Designing a minibinder against ubiquitin-related modifier 1

The target was ubiquitin-related modifier 1 from Aspergillus oryzae.

Target sequence: MTTDTEINPESARPEAHGSLSVTVEFTGGLEMLFSNERKHSVTLPARLSDGGRPSISFLLEYLVKNVMKDERKELFMLEDNVRPGILVLINDADWELEGEEKYELQPADNIVFVSTLHGG

Starting binder sequence: SSALRALRPGETEREREIRLTRILLEAAQQFFVLLQAYIRQKMKEVEELRKTDPKEADKEEARVRNMEKKDIPQMEQEIKELAEELKALQ

Co-folded model of the target and the binder:
């Protein structure tokens, strides 16, 4: 038996319903900014300190603060959002259809970031 | 799998592989352009810094050159591999 301490099992307890896991993928060269790893499992609080739910905006801030090991933030973010030319897919749908940065994350969501000049 | 990666109506598996490889190649080429532009901008900043603090400018230049030496060949190799894969599929 392994406890999922490395995978944050205590965060999944009832009081911490309070945690939410999503998969994030980086492609088109963006993975260079994230340790050359394409796929990341990310665990977030299910509720923010203001009582709200984590959105893509929250995920972006989290990724830059906690996952990105590269100093070149402008290759990923500009003014608190993805830079122009990054396509964002939420469960394979263009995020434009889902509310863009305001989309509220759901358990097991798959979020893909693709660097492209046209943004989709 | 995802809708982007899903087989489209009337598309063979080989045609899907060509489509996905072309998308990745184009994405990598565009990121490479942005990476090169980033390096150029940083070197402009180094030359401005050199006017007032040459010792810090030397340190920053070494940092930018190391970034270039590591990252440019990596992207060149990835682009080359995607281009070769695309050619082999066609």
């Amino acid at each position: 038996m392994t406890t999922d301490t490395e995978i944050n099992p205590e965060s999944a307890r009832p009081e911490a319903h309070g945690s939410l896991s999503v998969t994030v993928e980086f492609t088109g060269g963006l993975e260079m900014l994230f340790s050359n790893e394409r796929k990341h499992s990310v665990t977030l609080p299910a509720r923010l300190s203001d009582g709200g739910r984590p959105s893509i905006s929250f995920l972006l801030e989290y990724l830059v603060k906690n996952v990105m090991k590269d100093e070149r933030k402008e290759l990923f973010m500009l003014e608190d959002n993805v830079r122009p030319g990054i396509l964002v897919l939420i469960n394979d749908a263009d995020w434009e259809l889902e509310g863009e940065e305001k989309y509220e994350l759901q358990p097991a969501d798959n979020i893909v970031f693709v660097s492209t000049l046209h943004g989709g | 799998s995802s809708a982007l990666r899903a087989l489209r109506p009337g598309e063979t598996e080989r045609e899907r592989e060509i489509r996905l490889t072309r998308i990745l190649l184009e994405a990598a080429q565009q990121f490479f352009v942005l990476l090169q532009a980033y390096i150029r901008q940083k070197m402009k900043e180094v030359e401005e810094l050199r006017k007032t603090d040459p010792k810090e400018a030397d340190k920053e230049e070494a940092r930018v050159r190391n970034m270039e030496k590591k990252d440019i060949p990596q992207m060149e190799q990835e682009i080359k591999e995607l281009a070769e894969e695309l050619k082999a599929l066609q």

All structures and outcomes described here were predicted by computation, and none was measured in an experiment.

The first mutant carried L35→F in binder helix 1, where leucine lay against target M32. Benchmarked against the starting design, which served as the baseline, it ranked far lower for predicted binding. The binder could no longer be placed reliably on the target, perhaps because the rigid ring did not fit the space leucine had filled. Leucine stayed.

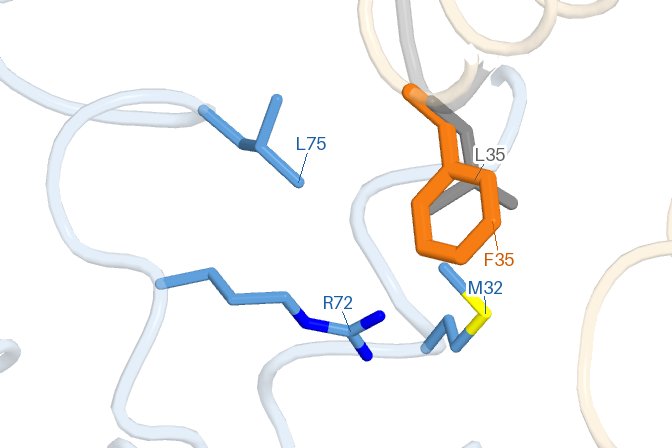
Binder L35→F with target M32, R72 and L75, showing the old side chain in gray, the new one in orange and target residues in blue. In every panel, a dashed line is a polar contact in that particular model; the description keeps to bonds found in a majority of the models.

In helix 2, binder M75 touched target G29 and M32. Binding was evaluated for M75→F, which was predicted to hurt it. Phenylalanine reached the same partners, but binder F31 and Q74 both lost target M32, and Q74 also lost its hydrogen bond to target N36. The ring probably displaced its neighbors, and the change was dropped.

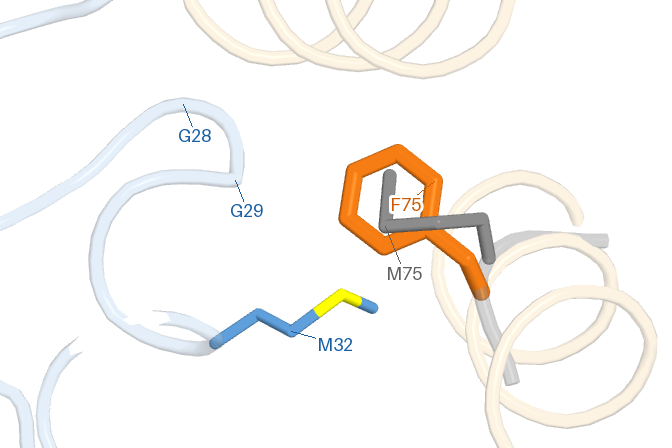
Binder M75→F with target G28, G29 and M32.

Q30→I replaced a helix 1 glutamine that rested on target L117. Modelled binding under this change was severely impaired, and no dependable arrangement of the complex emerged. Isoleucine might seem a natural partner for leucine, but its branching near the backbone or its lack of an amide may have suited the site poorly. The baseline stood.

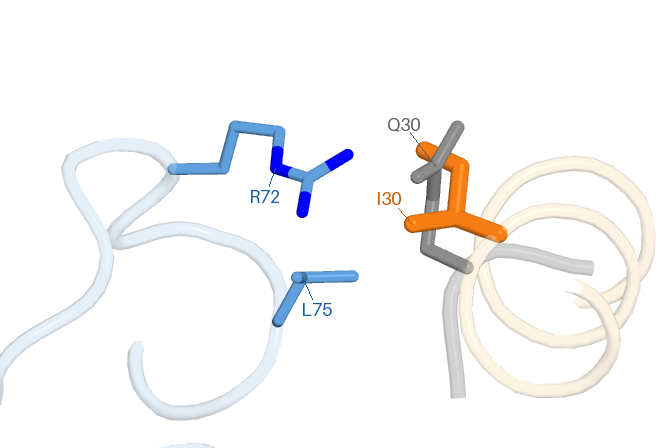
Binder Q30→I with target R72 and L75, the old binder overlaid on the new pose.

R5→Y + M75→L altered a binder loop arginine, salt-bridged to target E25, and the methionine touching target G29 and M32. It would seem that the pair left predicted affinity lower. Binder Y5 met target L89 and V112, but binder L75 reached only target M32, and binder F31 lost target L30 and M32. As with M75→F, replacing methionine coincided with a disturbed F31, which cast suspicion on position 75 without isolating it. Neither change was kept.

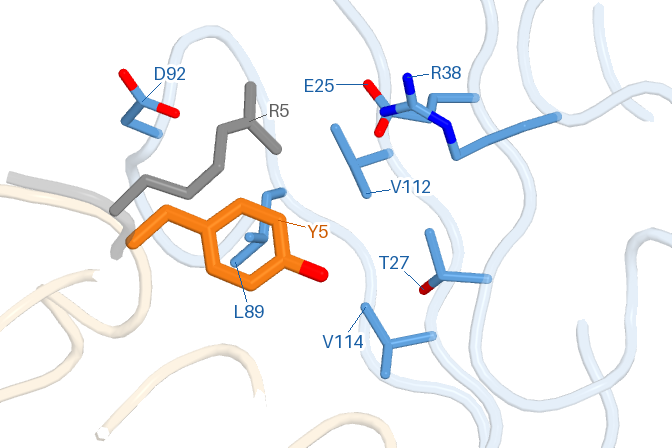
Binder R5→Y with target residues including E25, L89 and V112.

In S2→Y + D71→Q, the binder's loop serine had only grazed target D92, while its helix 2 aspartate had touched target M32 and formed a salt bridge with R72. Versus the baseline, this mutant was probably the weaker binder in the model. It docked differently, with binder Y2 against target N81, V82 and W95 and hydrogen-bonded to the backbone of V82 and R83. Binder Q71 had no lasting partner. Either change could have driven the move, and both were discarded.

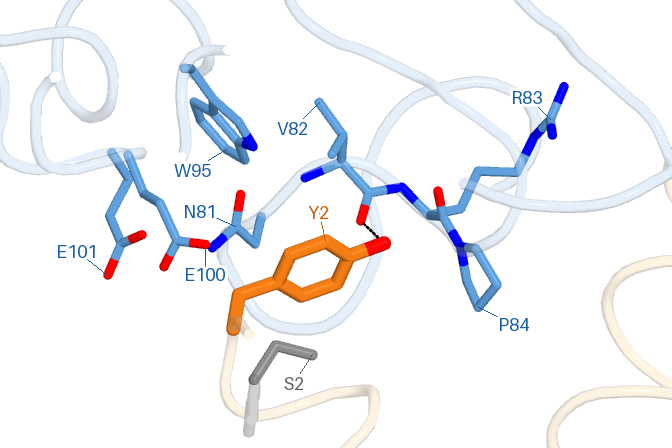
Binder S2→Y with target residues including N81, V82, R83 and W95, the old binder overlaid on the new pose.

R5→Y + F31→R removed the bridge to target E25 and a helix 1 ring nestled among target G29, L30, M32, L33 and L75. Against the baseline, the mutant ranked about equally for predicted binding. Its pose was different, however. Binder Y5 touched target L78, while binder R31 lay along target G85, I86 and L87, bridged to E96 and hydrogen-bonded to the P84 backbone. The tie therefore did not show that arginine suited the original nonpolar site. The baseline remained.

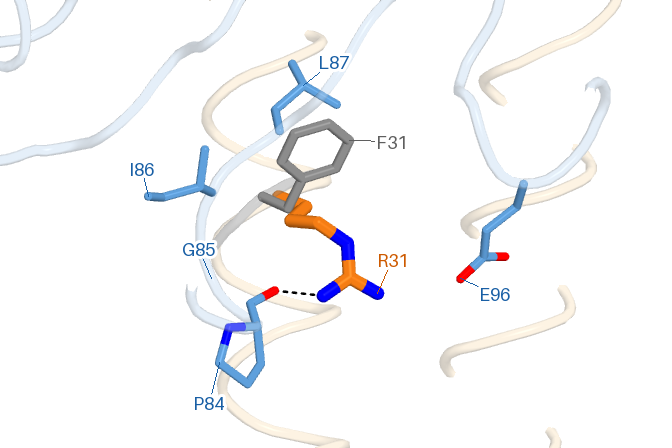
Binder F31→R with target P84, G85, I86, L87 and E96, the old binder overlaid on the new pose.

D71→Y changed only the aspartate that met target M32 and R72. When binding was computed, the change hurt it greatly, leaving no trustworthy pose. A bulky, neutral ring cannot supply the charge that paired with target R72, and it may also have crowded the site. Aspartate was retained.

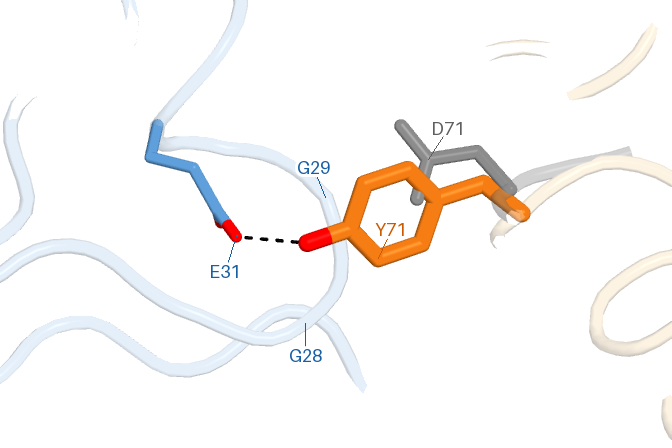
Binder D71→Y with target G28, G29 and E31, the old binder overlaid on the new pose.

Q30→N shortened the side chain beside target L117 by one carbon. Predicted binding to the target was improved. Asparagine touched both target T116 and L117, while binder L4 gained a backbone-to-backbone hydrogen bond with target D92 and binder L24 met target T27. Together with the isoleucine result, this suggested that a compact amide fitted the target loop well. This mutant became the baseline.

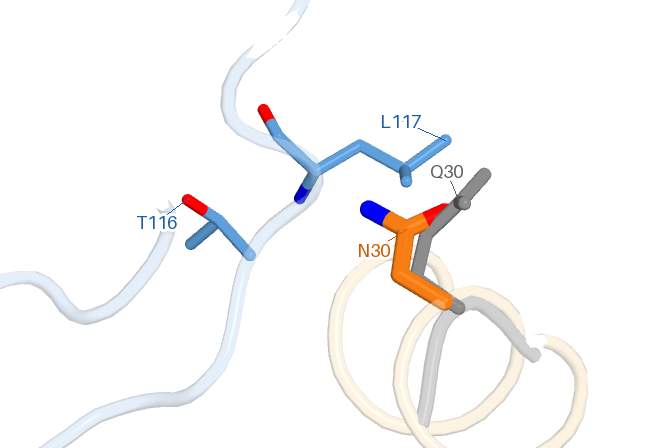
Binder Q30→N with target T116 and L117.

A6→K + A37→E put charges in the binder's loop and helix 1, replacing alanines with no persistent target contact. The pair appeared to leave predicted affinity about where it was. Neither new side chain found a partner, which likely explained the tie, although contacts shifted elsewhere, mostly along the loop. Neither was carried forward.

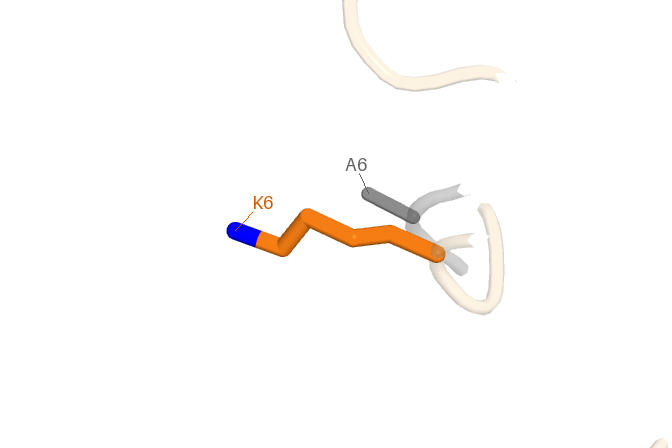
Binder A6→K, with no target residue near enough to draw.

Y38→Q replaced a helix 1 ring that leaned on target R72, E74 and L75. Versus the baseline, the mutant was expected to be much the weaker binder. Glutamine still touched target R72 and L75 and hydrogen-bonded to E74, though binder N30 lost target T116. Reaching the same residues was apparently no substitute for the broad surface of a ring, and tyrosine stayed.

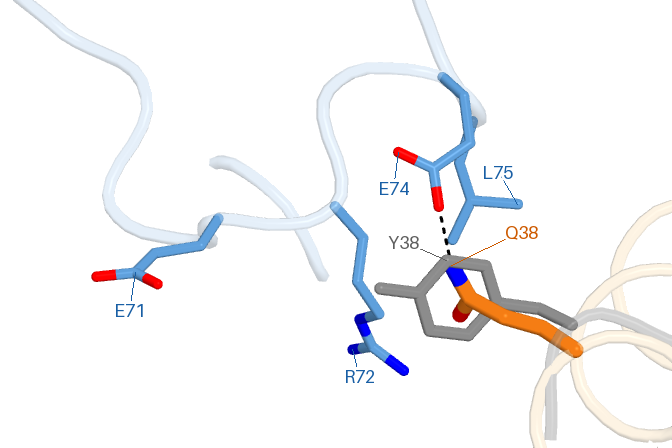
Binder Y38→Q with target E71, R72, E74 and L75.

R5→E + D71→F reversed a charge that now bridged to target E25 and D92, and removed the aspartate beside target M32 and R72. Benchmarked against the baseline, the mutant ranked far lower for computed binding and was set aside. Its placement was uncertain. Repulsion at binder position 5 may have contributed, but a ring at position 71 had already had a similar effect alone.

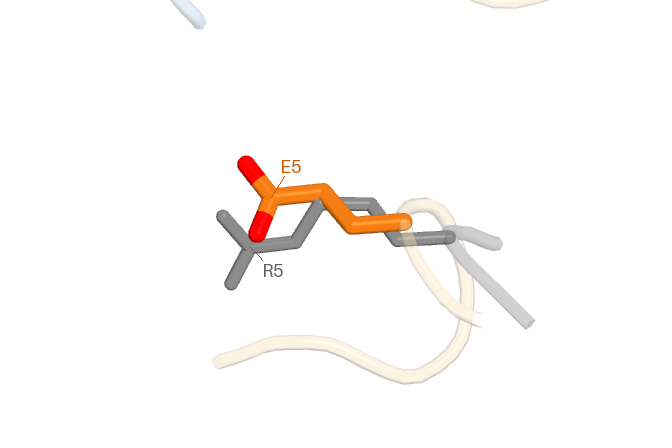
Binder R5→E, the old binder overlaid on the new pose, with no target residue near enough to draw.

A3→G + A28→N changed a loop alanine that brushed target D92 and A93 and a helix 1 alanine that just reached target G28. Binding was evaluated for the pair, which helped it in the prediction. Binder N28 and A27 both settled against target G28, binder G3 only skimmed target D92, and binder M75 lost target G29. Asparagine may have filled room left by the target's glycine, though the credit could not be divided between the changes. Both entered the baseline.

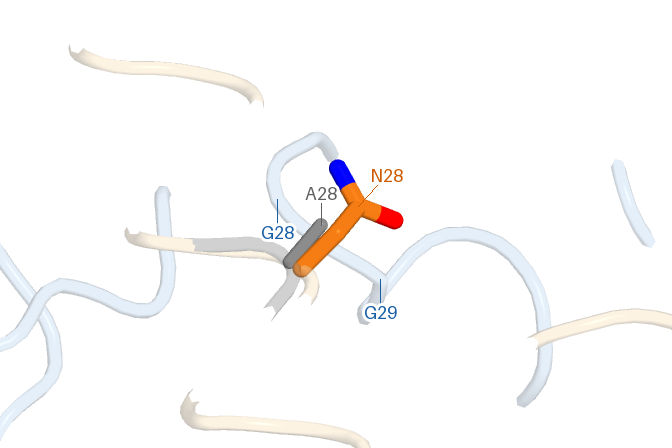
Binder A28→N with target G28 and G29.

A6→K was then made alone, at a loop position still lacking a regular partner. Modelled binding under this change was essentially preserved. Lysine made no lasting contact itself. Binder R5 lost its bridges to target E25 and D92 while binder E78 gained one to target R38, so gains and losses may have cancelled. The baseline was unchanged.

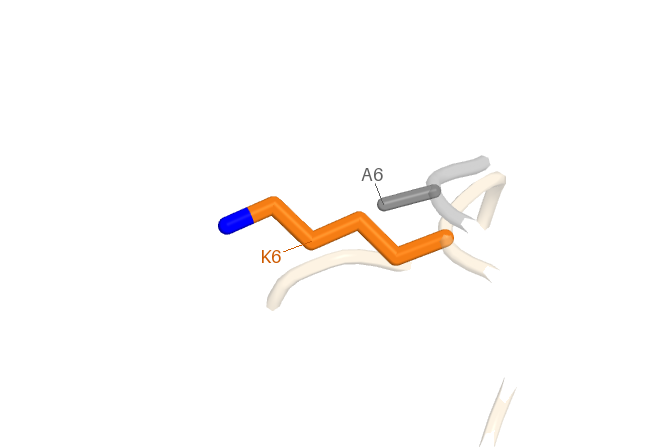
Binder A6→K, with no target residue within drawing range.

R5→S removed the arginine that bridged to target E25 and D92 but also sat near the positive target R38. It would seem that this left predicted affinity roughly where it was. Serine held no steady partner, binder L4 lost target L89, and binder E78 bridged to target R38. The arginine's attractions may have been partly offset by repulsion. Serine was not adopted.

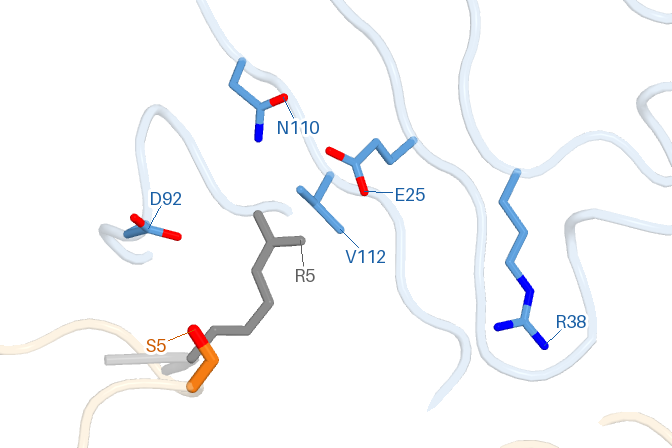
Binder R5→S with target residues including E25, R38 and D92.

R5→A trimmed the same arginine, near target E25, R38 and D92, to a methyl group. Versus the baseline, this was probably a slightly weaker binder, as modelled. Alanine scarcely reached target D92, and binder F31 lost target L30, although the loop gained other contacts. These shifts did not clearly explain the small difference from serine. Arginine remained.

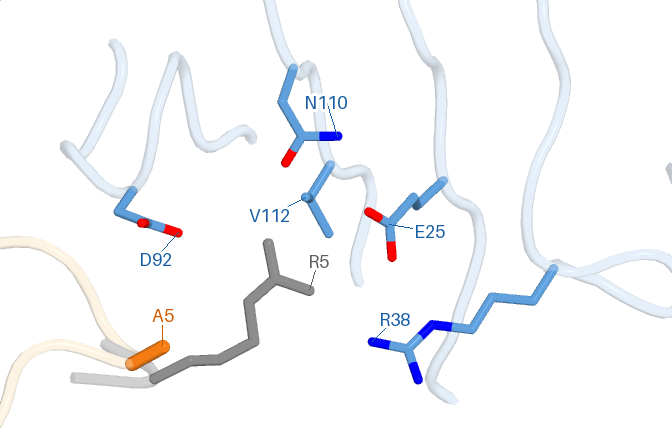
Binder R5→A with target E25, R38, D92, N110 and V112.

N28→L + L35→A altered helix 1 residues that touched target G28 and M32, respectively. Set against the baseline, the mutant ranked far lower for predicted binding. No convincing complex was found, and the pair was rejected. Alanine may have left a gap where phenylalanine had seemed too large, but the leucine at position 28 could also have been responsible.

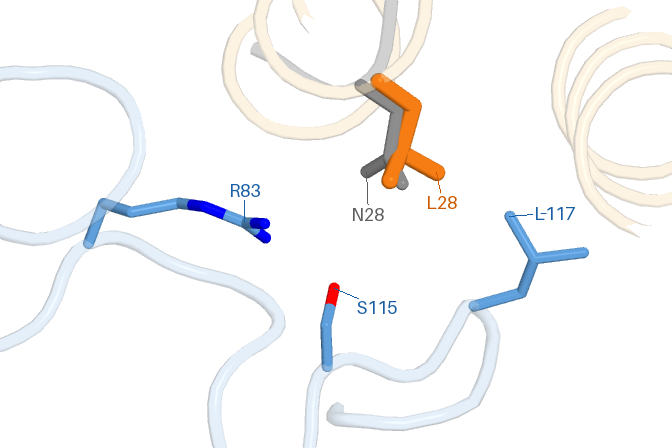
Binder N28→L with target R83, S115 and L117, the old binder overlaid on the new pose.

R5→Y, now alone, gave up the bridges to target E25 and D92 and the like charge near R38. Binding was evaluated, and the change was predicted to help slightly. Tyrosine lay against target L89, D92 and V112, and binder L4, Y5 and A6 made backbone hydrogen bonds to target D92, though binder N30 lost its bond to the target T116 backbone. The ring probably made better use of this partly nonpolar surface. It joined the baseline.

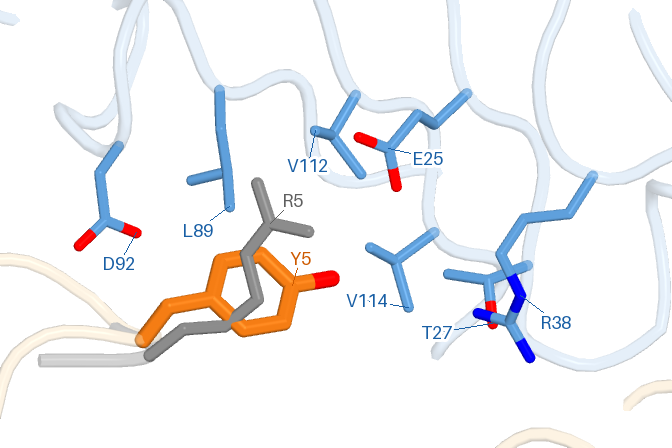
Binder R5→Y with target residues including L89, D92 and V112.

A6→K + V33→A changed the loop alanine whose backbone bonded to target D92 and a helix 1 valine without sustained target contact. Computed binding under the pair was about the same. Lysine kept the bond, which required no side chain, while binder Y5 lost target L89 and gained a hydrogen bond to target R38. Neither altered side chain seemed important, and the baseline stood.

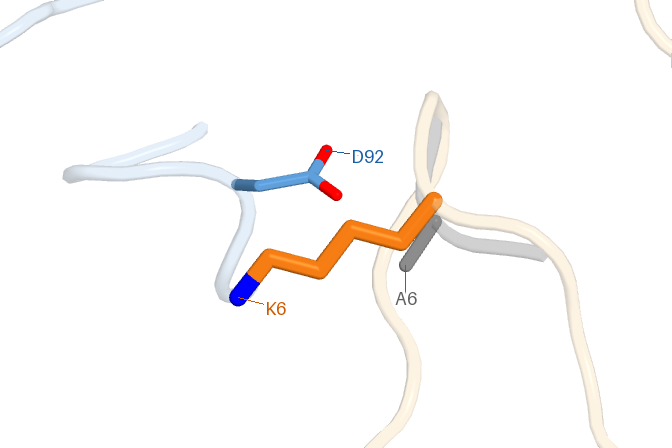
Binder A6→K with target D92.

The best design overall carried A3→G + R5→Y + A28→N + Q30→N. It ranked far above the start for predicted binding, and its interface was modelled with confidence.

Final binder sequence: SSGLYALRPGETEREREIRLTRILLEANQNFFVLLQAYIRQKMKEVEELRKTDPKEADKEEARVRNMEKKDIPQMEQEIKELAEELKALQ

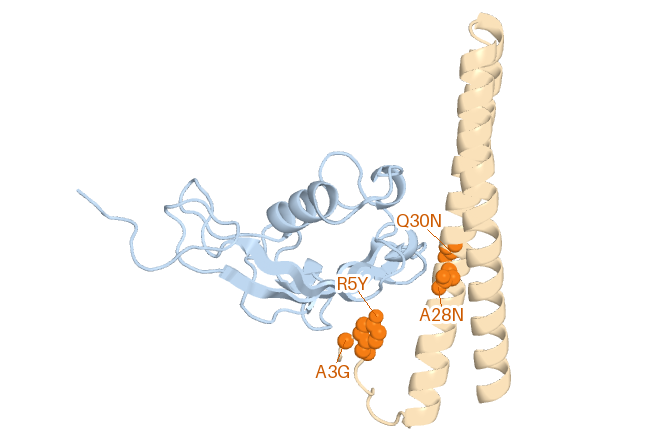
The final complex, with the target in pale blue, the binder in pale orange and side chains that differ from the start as orange spheres.

The predictions favored a binder that covered the region around target M32 with closely fitted nonpolar side chains: phenylalanine at 31, leucine at 35 and flexible methionine at 75. Beside these, they favored aspartate at 71 to pair with target R72, and tyrosine at 38 across target R72, E74 and L75. Asparagine was preferred at binder position 30, facing target L117, and at 28, facing target G28, although the latter was introduced only together with glycine at 3. Tyrosine at binder position 5 added a little against target L89 and V112, with the surrounding backbone bonded to target D92.

The predictions disfavored rings at binder positions 35, 71 and 75, isoleucine at 30 and glutamine in place of the ring at 38. Charges added at binder positions 6 and 37, where the side chains found no partner, brought no predicted gain.